# Nanobody designs against UPF0102 protein DCX00_09565

The target was UPF0102 protein DCX00_09565 from Flavobacteriales.

Target sequence: MRTTKRGLWGEGLAAKYLQSSGYTIVERNWRWRKLEIDLIARLHDEWVFIEVKTRKKGYLASALEAVDLHKQQRIIEASHHFIRRLSKPPMSIRFDIVCVEFDAVGSRIQHIPDAFISLP

Starting nanobody, numbered sequentially along the chain: EVQLVESGGGLVQAGGSLRLFCAASGFTVSDYGMAWLRQAPGKRREWVALIYPDGDIYYADSVKDRFTISRDNAKNTVSLQMNSLKPEDTAIYFCARKYKYVIDLWGQGTQVTVSS

In silico complex, binder last:
């Protein structure tokens, strides 16, 4: 669950970035029971499930270390429940990370498509 | 400590065959779902074949009837027999260990190049 003003602000920036990049934002903070997904988007026929990470500039963690395996499992499980609500099976699904770095001057977005993979 | 090491990649002509091997250390391959995935230049990484502890096997449609995944429990290896290779099979092939829905261990990958 998002518990900080910084996290909500970062998700807003990520959503704007994705929209400017041609994505359609379908859901924000989508939930099913205790599972949640920060952003759900479309790009052409592809459904994209996005985890947003917001952090202060100068922290040297790579975006790849940002989502542990338990979190990946929960996001993938949540996506399955979302997909079952669709009238038509998706042709393609993808899991992305969007990292929002900020400082006193501004912010920067790092978008990592296909950050983790679901297996049948 | 815990790792996967792929081997057997190389250059092969279209219509040819190649066998990839994945050696596991630090765990028993028959205790996990084991997968082969591939990534072609400029493409997303996609799963190719999967074998479960109970012996159930799954293939992506693009490789069904051409590729065969197998497991050698005595050698603690997983292999991928690739027949009737096509240029579109050109990719880096990865061995991976599955736990629940996710991959929790990746090999370094081995290059397969299929020429016309």
């Amino acid at each position: 669950m998002r518990t900080t003003k910084r996290g909500l602000w970062g998700e807003g920036l990520a959503a704007k970035y994705l929209q400017s990049s041609g994505y359609t934002i379908v859901e924000r903070n989508w939930r099913w029971r205790k599972l949640e997904i920060d952003l759900i988007a479309r790009l052409h026929d592809e459904w994209v499930f996005i985890e947003v990470k917001t952090r202060k500039k100068g922290y040297l963690a790579s975006a790849l270390e940002a989502v542990d395996l338990h979190k990946q499992q929960r996001i993938i499980e949540a996506s399955h429940h979302f997909i079952r609500r669709l009238s038509k099976p998706p042709m393609s699904i993808r899991f992305d990370i969007v990292c929002v770095e900020f400082d006193a001057v501004g912010s920067r977005i790092q978008h990592i498509p296909d950050a983790f993979i679901s297996l049948p | 400590e815990v790792q996967l090491v792929e081997s057997g990649g190389g250059l092969v002509q279209a219509g040819g065959s190649l066998r990839l091997f994945c050696a596991a250390s630090g765990f028993t391959v028959s205790d996990y779902g084991m997968a082969w995935l591939r990534q072609a230049p400029g493409k997303r990484r996609e799963w190719v074949a999967l074998i479960y502890p109970d012996g159930d096997i799954y293939y992506a449609d693009s490789v069904k009837d051409r590729f065969t995944i197998s497991r050698d429990n005595a050698k603690n290896t997983v292999s991928l027999q690739m027949n009737s290779l096509k240029p579109e099979d050109t990719a880096i092939y990865f061995c991976a260990r599955k736990y629940k829905y996710v991959i929790d261990l990746w090999g370094q990958g081995t290059q397969v190049t299929v020429s016309s």

All structures and binding outcomes described here were computed, and none was measured.

## Val102Phe and Asp104Asn

The first design enlarged Val102 and removed the charge of Asp104, both in the binder's CDR3. Neither had known contacts, because the starting nanobody could not be placed reliably on the target. The pair was predicted to bind worse and was dropped. Its placement was also uncertain, so contacts offered no explanation.

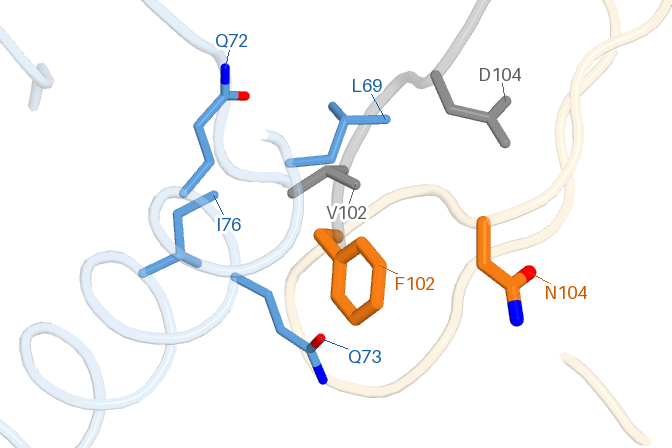
Val102Phe and Asp104Asn near target Leu69, Gln72, Gln73 and Ile76, with old side chains gray, new ones orange and target residues blue. Here and below, any dashes link polar atoms that lie close in one sampled model; some don't hold up in repeat predictions, and the text doesn't count them.

## Tyr99Val

CDR3 Tyr99, also without defined partners, became a small branched valine. Predicted binding worsened, and the starting sequence remained the current lead. No dependable binding mode emerged to show what the ring had contributed.

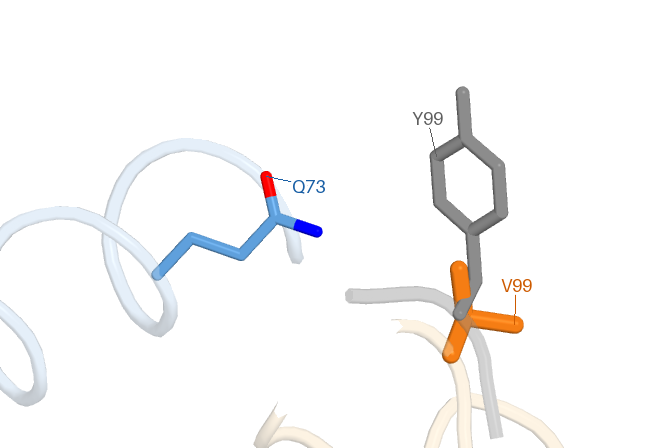
Tyr99Val beside target Gln73.

## Ala35Tyr and Tyr101Leu

This design added a ring at Ala35 in CDR1 and removed one at Tyr101 in CDR3, neither of which had established contacts. It was predicted to bind worse and was set aside. With the complex still unresolved, neither mutation could be singled out.

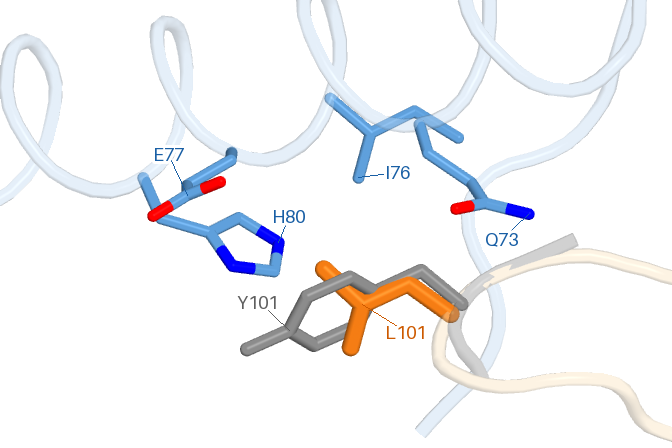
Tyr101Leu with target Gln73, Ile76, Glu77 and His80.

## Lys100Asp

The charge was reversed at CDR3 Lys100, whose partners were likewise unknown. The model predicted weaker binding, so lysine stayed. The aspartate could not be located with confidence, leaving the cause open.

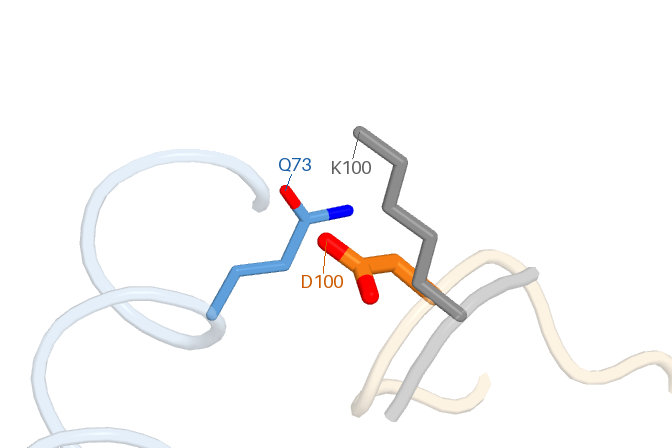
Lys100Asp beside target Gln73.

## Tyr101Met and Ile103Val

Two CDR3 residues with no assigned contacts changed together: Tyr101 became a flexible methionine, and Ile103 was shortened to valine. The design was predicted to bind better and became the current lead.

The nanobody now had a well-defined position. Its Met101 lay against Ile76 and Glu77 on a target helix and formed a backbone-to-backbone hydrogen bond with target Leu119, which binder Val103 also touched. Slimmer hydrophobic side chains may have let CDR3 settle between the helix and the target's terminal loop, though the credit belonged to the pair.

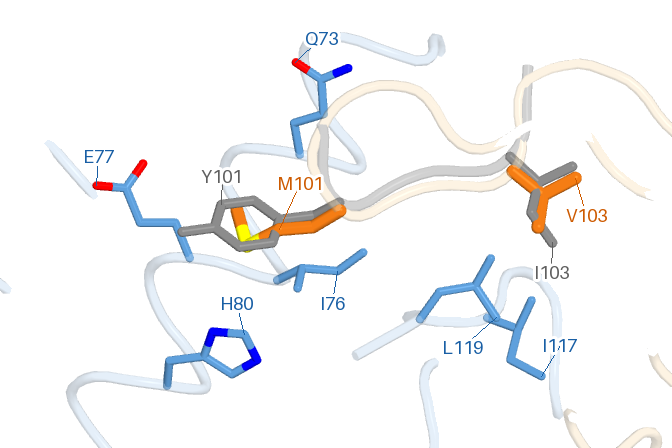
Tyr101Met and Ile103Val among target Gln73, Ile76, Glu77, His80, Ile117 and Leu119.

## Met101Leu and Asp104Arg

Binder Met101, with its contacts to target Ile76, Glu77 and Leu119, became leucine, while Asp104, which rested against target Leu69, became arginine. Predicted binding was far worse, and both mutations were discarded. The defined binding mode disappeared. A branched residue at 101, a positive charge at 104, or both could have been responsible.

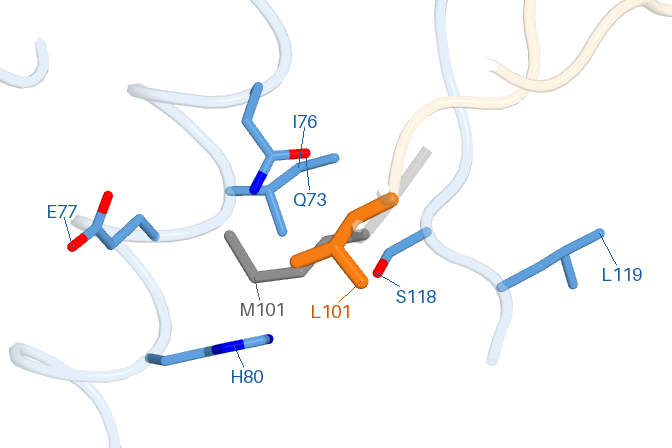
Met101Leu with target Gln73, Ile76, Glu77, His80, Ser118 and Leu119.

## Asp104Glu

Binder Asp104, next to target Leu69, was lengthened by one methylene with its charge intact. The modelled interface improved, and this design took over as the current lead. Glu104 kept the Leu69 contact, and binder Val102 now reached that leucine too. The longer side chain probably offered more nonpolar surface while leaving its carboxylate free to face water.

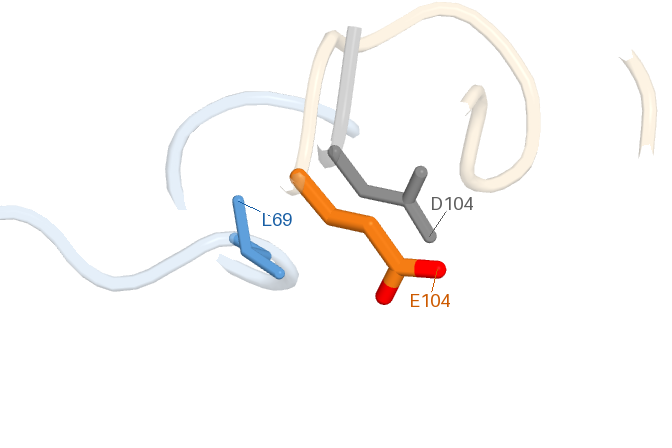
Asp104Glu beside target Leu69.

## Leu50Ile and Val103Ile

Isoleucine replaced both CDR2 Leu50, which touched target Pro120, and CDR3 Val103, which touched target Leu119. The modelled interface deteriorated, and the current lead was unchanged. Both isoleucines kept the same partners, so the contacts did not explain the loss. A subtler mismatch of shape at either site was possible.

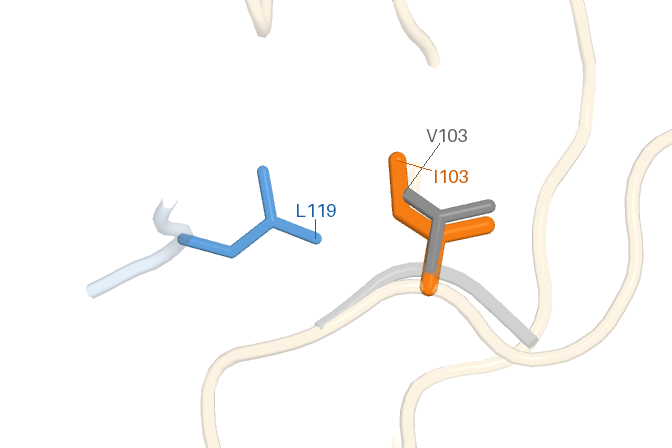
Val103Ile beside target Leu119.

## Val102Tyr

Binder Val102 sat against target Leu69 and Gln72 and was exchanged for tyrosine. This design was predicted to bind far worse and was rejected. It could no longer be placed reliably, suggesting that the space against the helix was too tight for an aromatic ring.

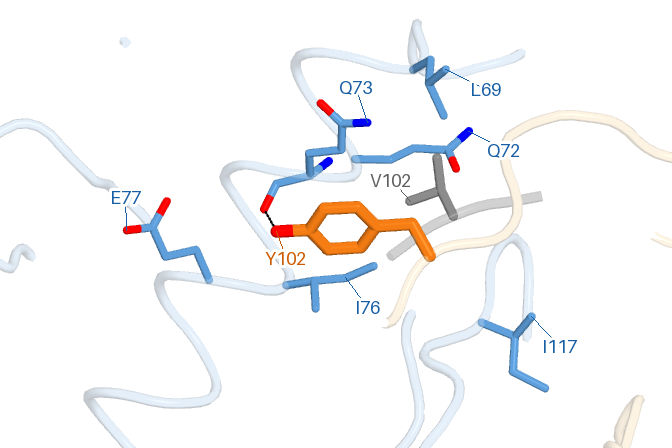
Val102Tyr among target Leu69, Gln72, Gln73, Ile76, Glu77 and Ile117.

## Glu104Met

Binder Glu104, in contact with target Leu69, became an uncharged methionine of similar length. Predicted binding fell sharply, so glutamate was retained. Methionine might seem a natural partner for leucine, yet the complex lost its defined arrangement. The negative charge appeared to matter, although no salt bridge had been seen to account for it.

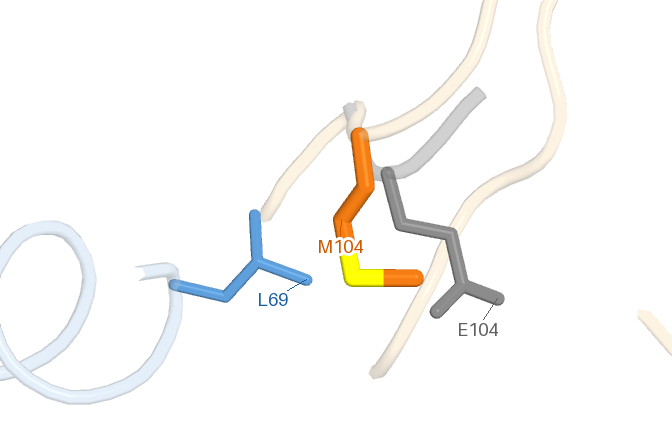
Glu104Met, laid onto the earlier design's pose, beside target Leu69.

## Val102Ile

One carbon was added to binder Val102, the neighbor of target Leu69 and Gln72. The modelled interface deteriorated, and valine stayed. Ile102 held both contacts, but binder Tyr99 lost its packing against target His70, and binder Met101 lost its packing against target Gln73. Even this little extra bulk may have nudged CDR3 away from the helix.

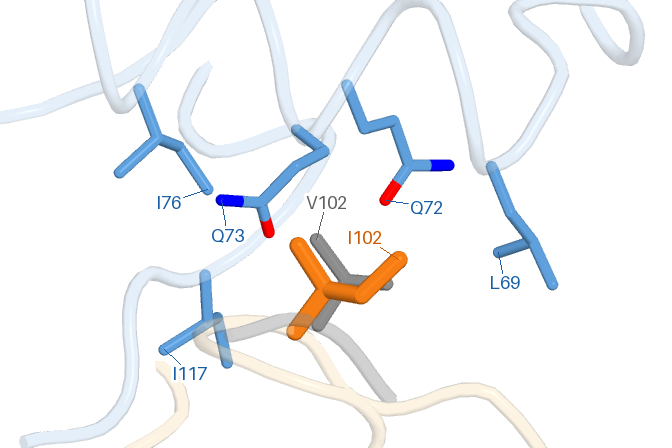
Val102Ile among target Leu69, Gln72, Gln73, Ile76 and Ile117.

## Tyr99Val in the current lead

Valine was tried again at binder Tyr99, which now leaned on target His70 and hydrogen-bonded to it. The design was predicted to bind worse and was not kept. Val99 only grazed target Gln73, and binder Met101 lost both its packing and its backbone hydrogen bond with that glutamine. Valine was probably too short to reach His70 and steady the loop.

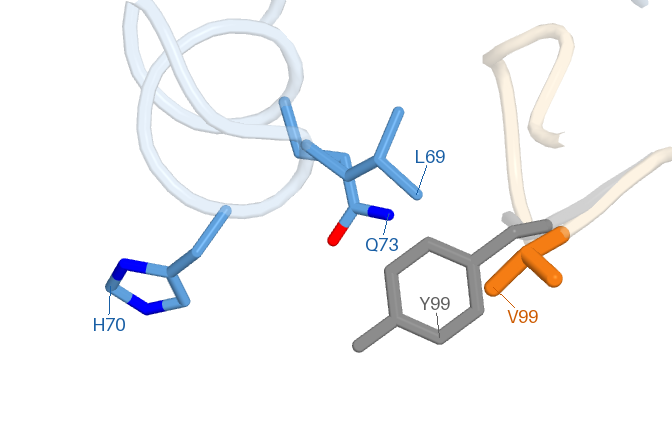
Tyr99Val with target Leu69, His70 and Gln73.

## Glu104Lys

Lysine reversed the charge of binder Glu104, beside target Leu69. The prediction was for far worse binding, and the current lead stood. No reliable binding mode remained. Together with the methionine result and the paired asparagine and arginine mutations, this suggested a preference for an acid at 104.

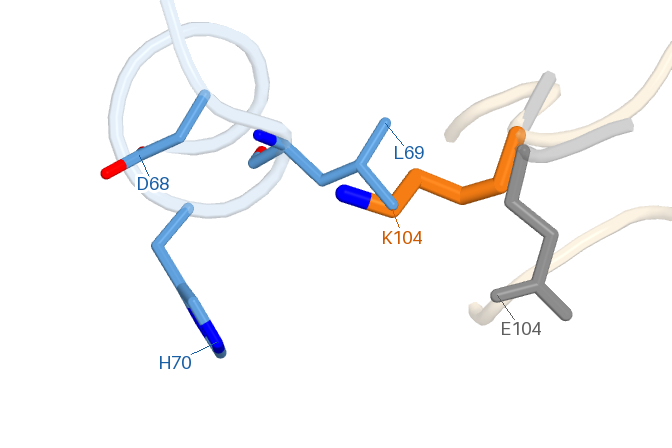
Glu104Lys, laid onto the earlier design's pose, near target Asp68, Leu69 and His70.

## Tyr99Trp

Binder Tyr99, which packed and hydrogen-bonded with target His70, was enlarged to tryptophan. The design was predicted to bind better and became the current lead. Trp99 lacked the hydrogen bond but spread across target Leu69, His70 and Gln73. Broad coverage of the helix apparently counted for more than that bond, consistent with the poor showing of valine.

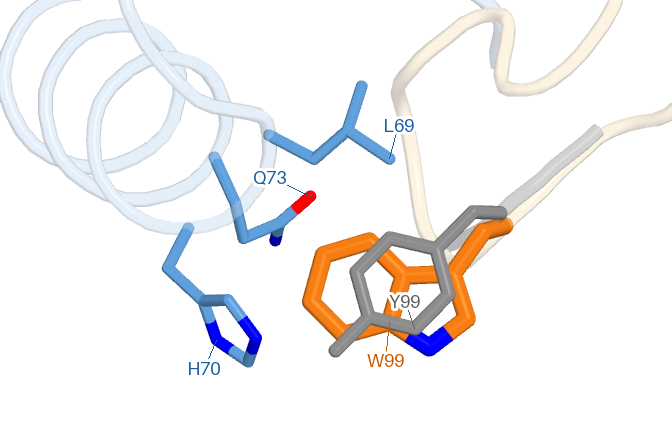
Tyr99Trp with target Leu69, His70 and Gln73.

## Leu50Val and Tyr58Thr

Two CDR2 residues were made smaller: Leu50, which touched target Pro120, and Tyr58, which had no persistent target contact. The modelled interface improved, and both mutations were carried forward. Val50 still met Pro120, and Thr58 brushed it lightly. Less bulk may have made room for the end of the target chain, but the two effects were not separated.

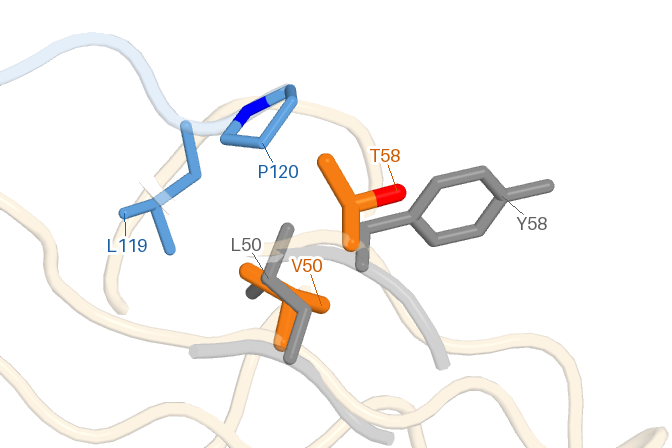
Leu50Val and Tyr58Thr near target Leu119 and Pro120.

## Val102Trp

Tryptophan replaced binder Val102, which by now touched target Leu69, Gln72 and Gln73. Binding was predicted to be far worse, and the mutation was dropped. As with tyrosine, the nanobody lost its defined position. Every larger residue tried at 102 had been part of a poorer design, pointing to a tight limit on size.

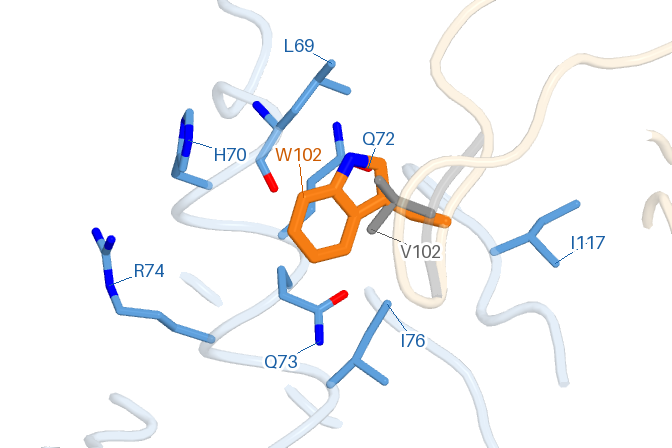
Val102Trp, laid onto the earlier design's pose, among target Leu69, His70, Gln72, Gln73, Arg74, Ile76 and Ile117.

## The final design

The best design carried Leu50Val, Tyr58Thr, Tyr99Trp, Tyr101Met, Ile103Val and Asp104Glu. It was predicted to bind far better than the start, with a confidently modelled interface.

Final sequence: EVQLVESGGGLVQAGGSLRLFCAASGFTVSDYGMAWLRQAPGKRREWVAVIYPDGDITYADSVKDRFTISRDNAKNTVSLQMNSLKPEDTAIYFCARKWKMVVELWGQGTQVTVSS

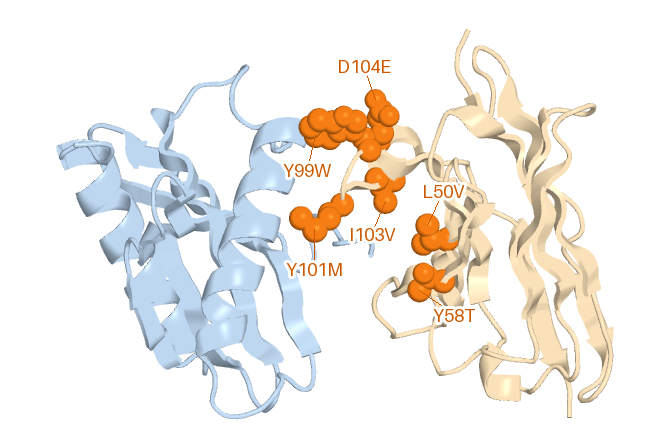
The whole final complex, with the target pale blue, the binder pale orange and the side chains that differ from the start as orange spheres.

## What this target wants from a binder

The predictions favored a CDR3 that bridged the target helix from Leu69 to His80 and the terminal loop around Leu119. Along the helix, they preferred a broad aromatic at binder position 99, a small valine at 102 and an acid at 104, with glutamate ahead of aspartate. Binder Lys100 touched target Gln73. Binder Met101 spanned target Gln73, Ile76, Glu77 and His80, and its backbone hydrogen-bonded to Gln73 and Leu119. Its benefit was established only together with Val103.

The target's terminal loop drew mostly hydrophobic partners. Binder Leu37, Trp47, Val103 and Trp106 covered target Ile117, Leu119 and Pro120 between them, and the smaller Val50 and Thr58 were favored as a pair near Pro120. Binder Tyr52 and Lys98 hydrogen-bonded to that proline's backbone. In the framework, Arg44 formed a salt bridge with target Glu46 and hydrogen bonds with Ser92 and the Ile93 backbone, while Arg45 bonded to the backbone of target Asp114. These framework residues, Tyr52 and Lys98 were never varied, so their importance was inferred from the model alone.

The predictions argued against anything larger than valine at binder position 102, against losing or reversing the charge at 104, and against shrinking 99 to valine. Aspartate at 100 was also disfavored, though only in the starting design, whose placement was uncertain.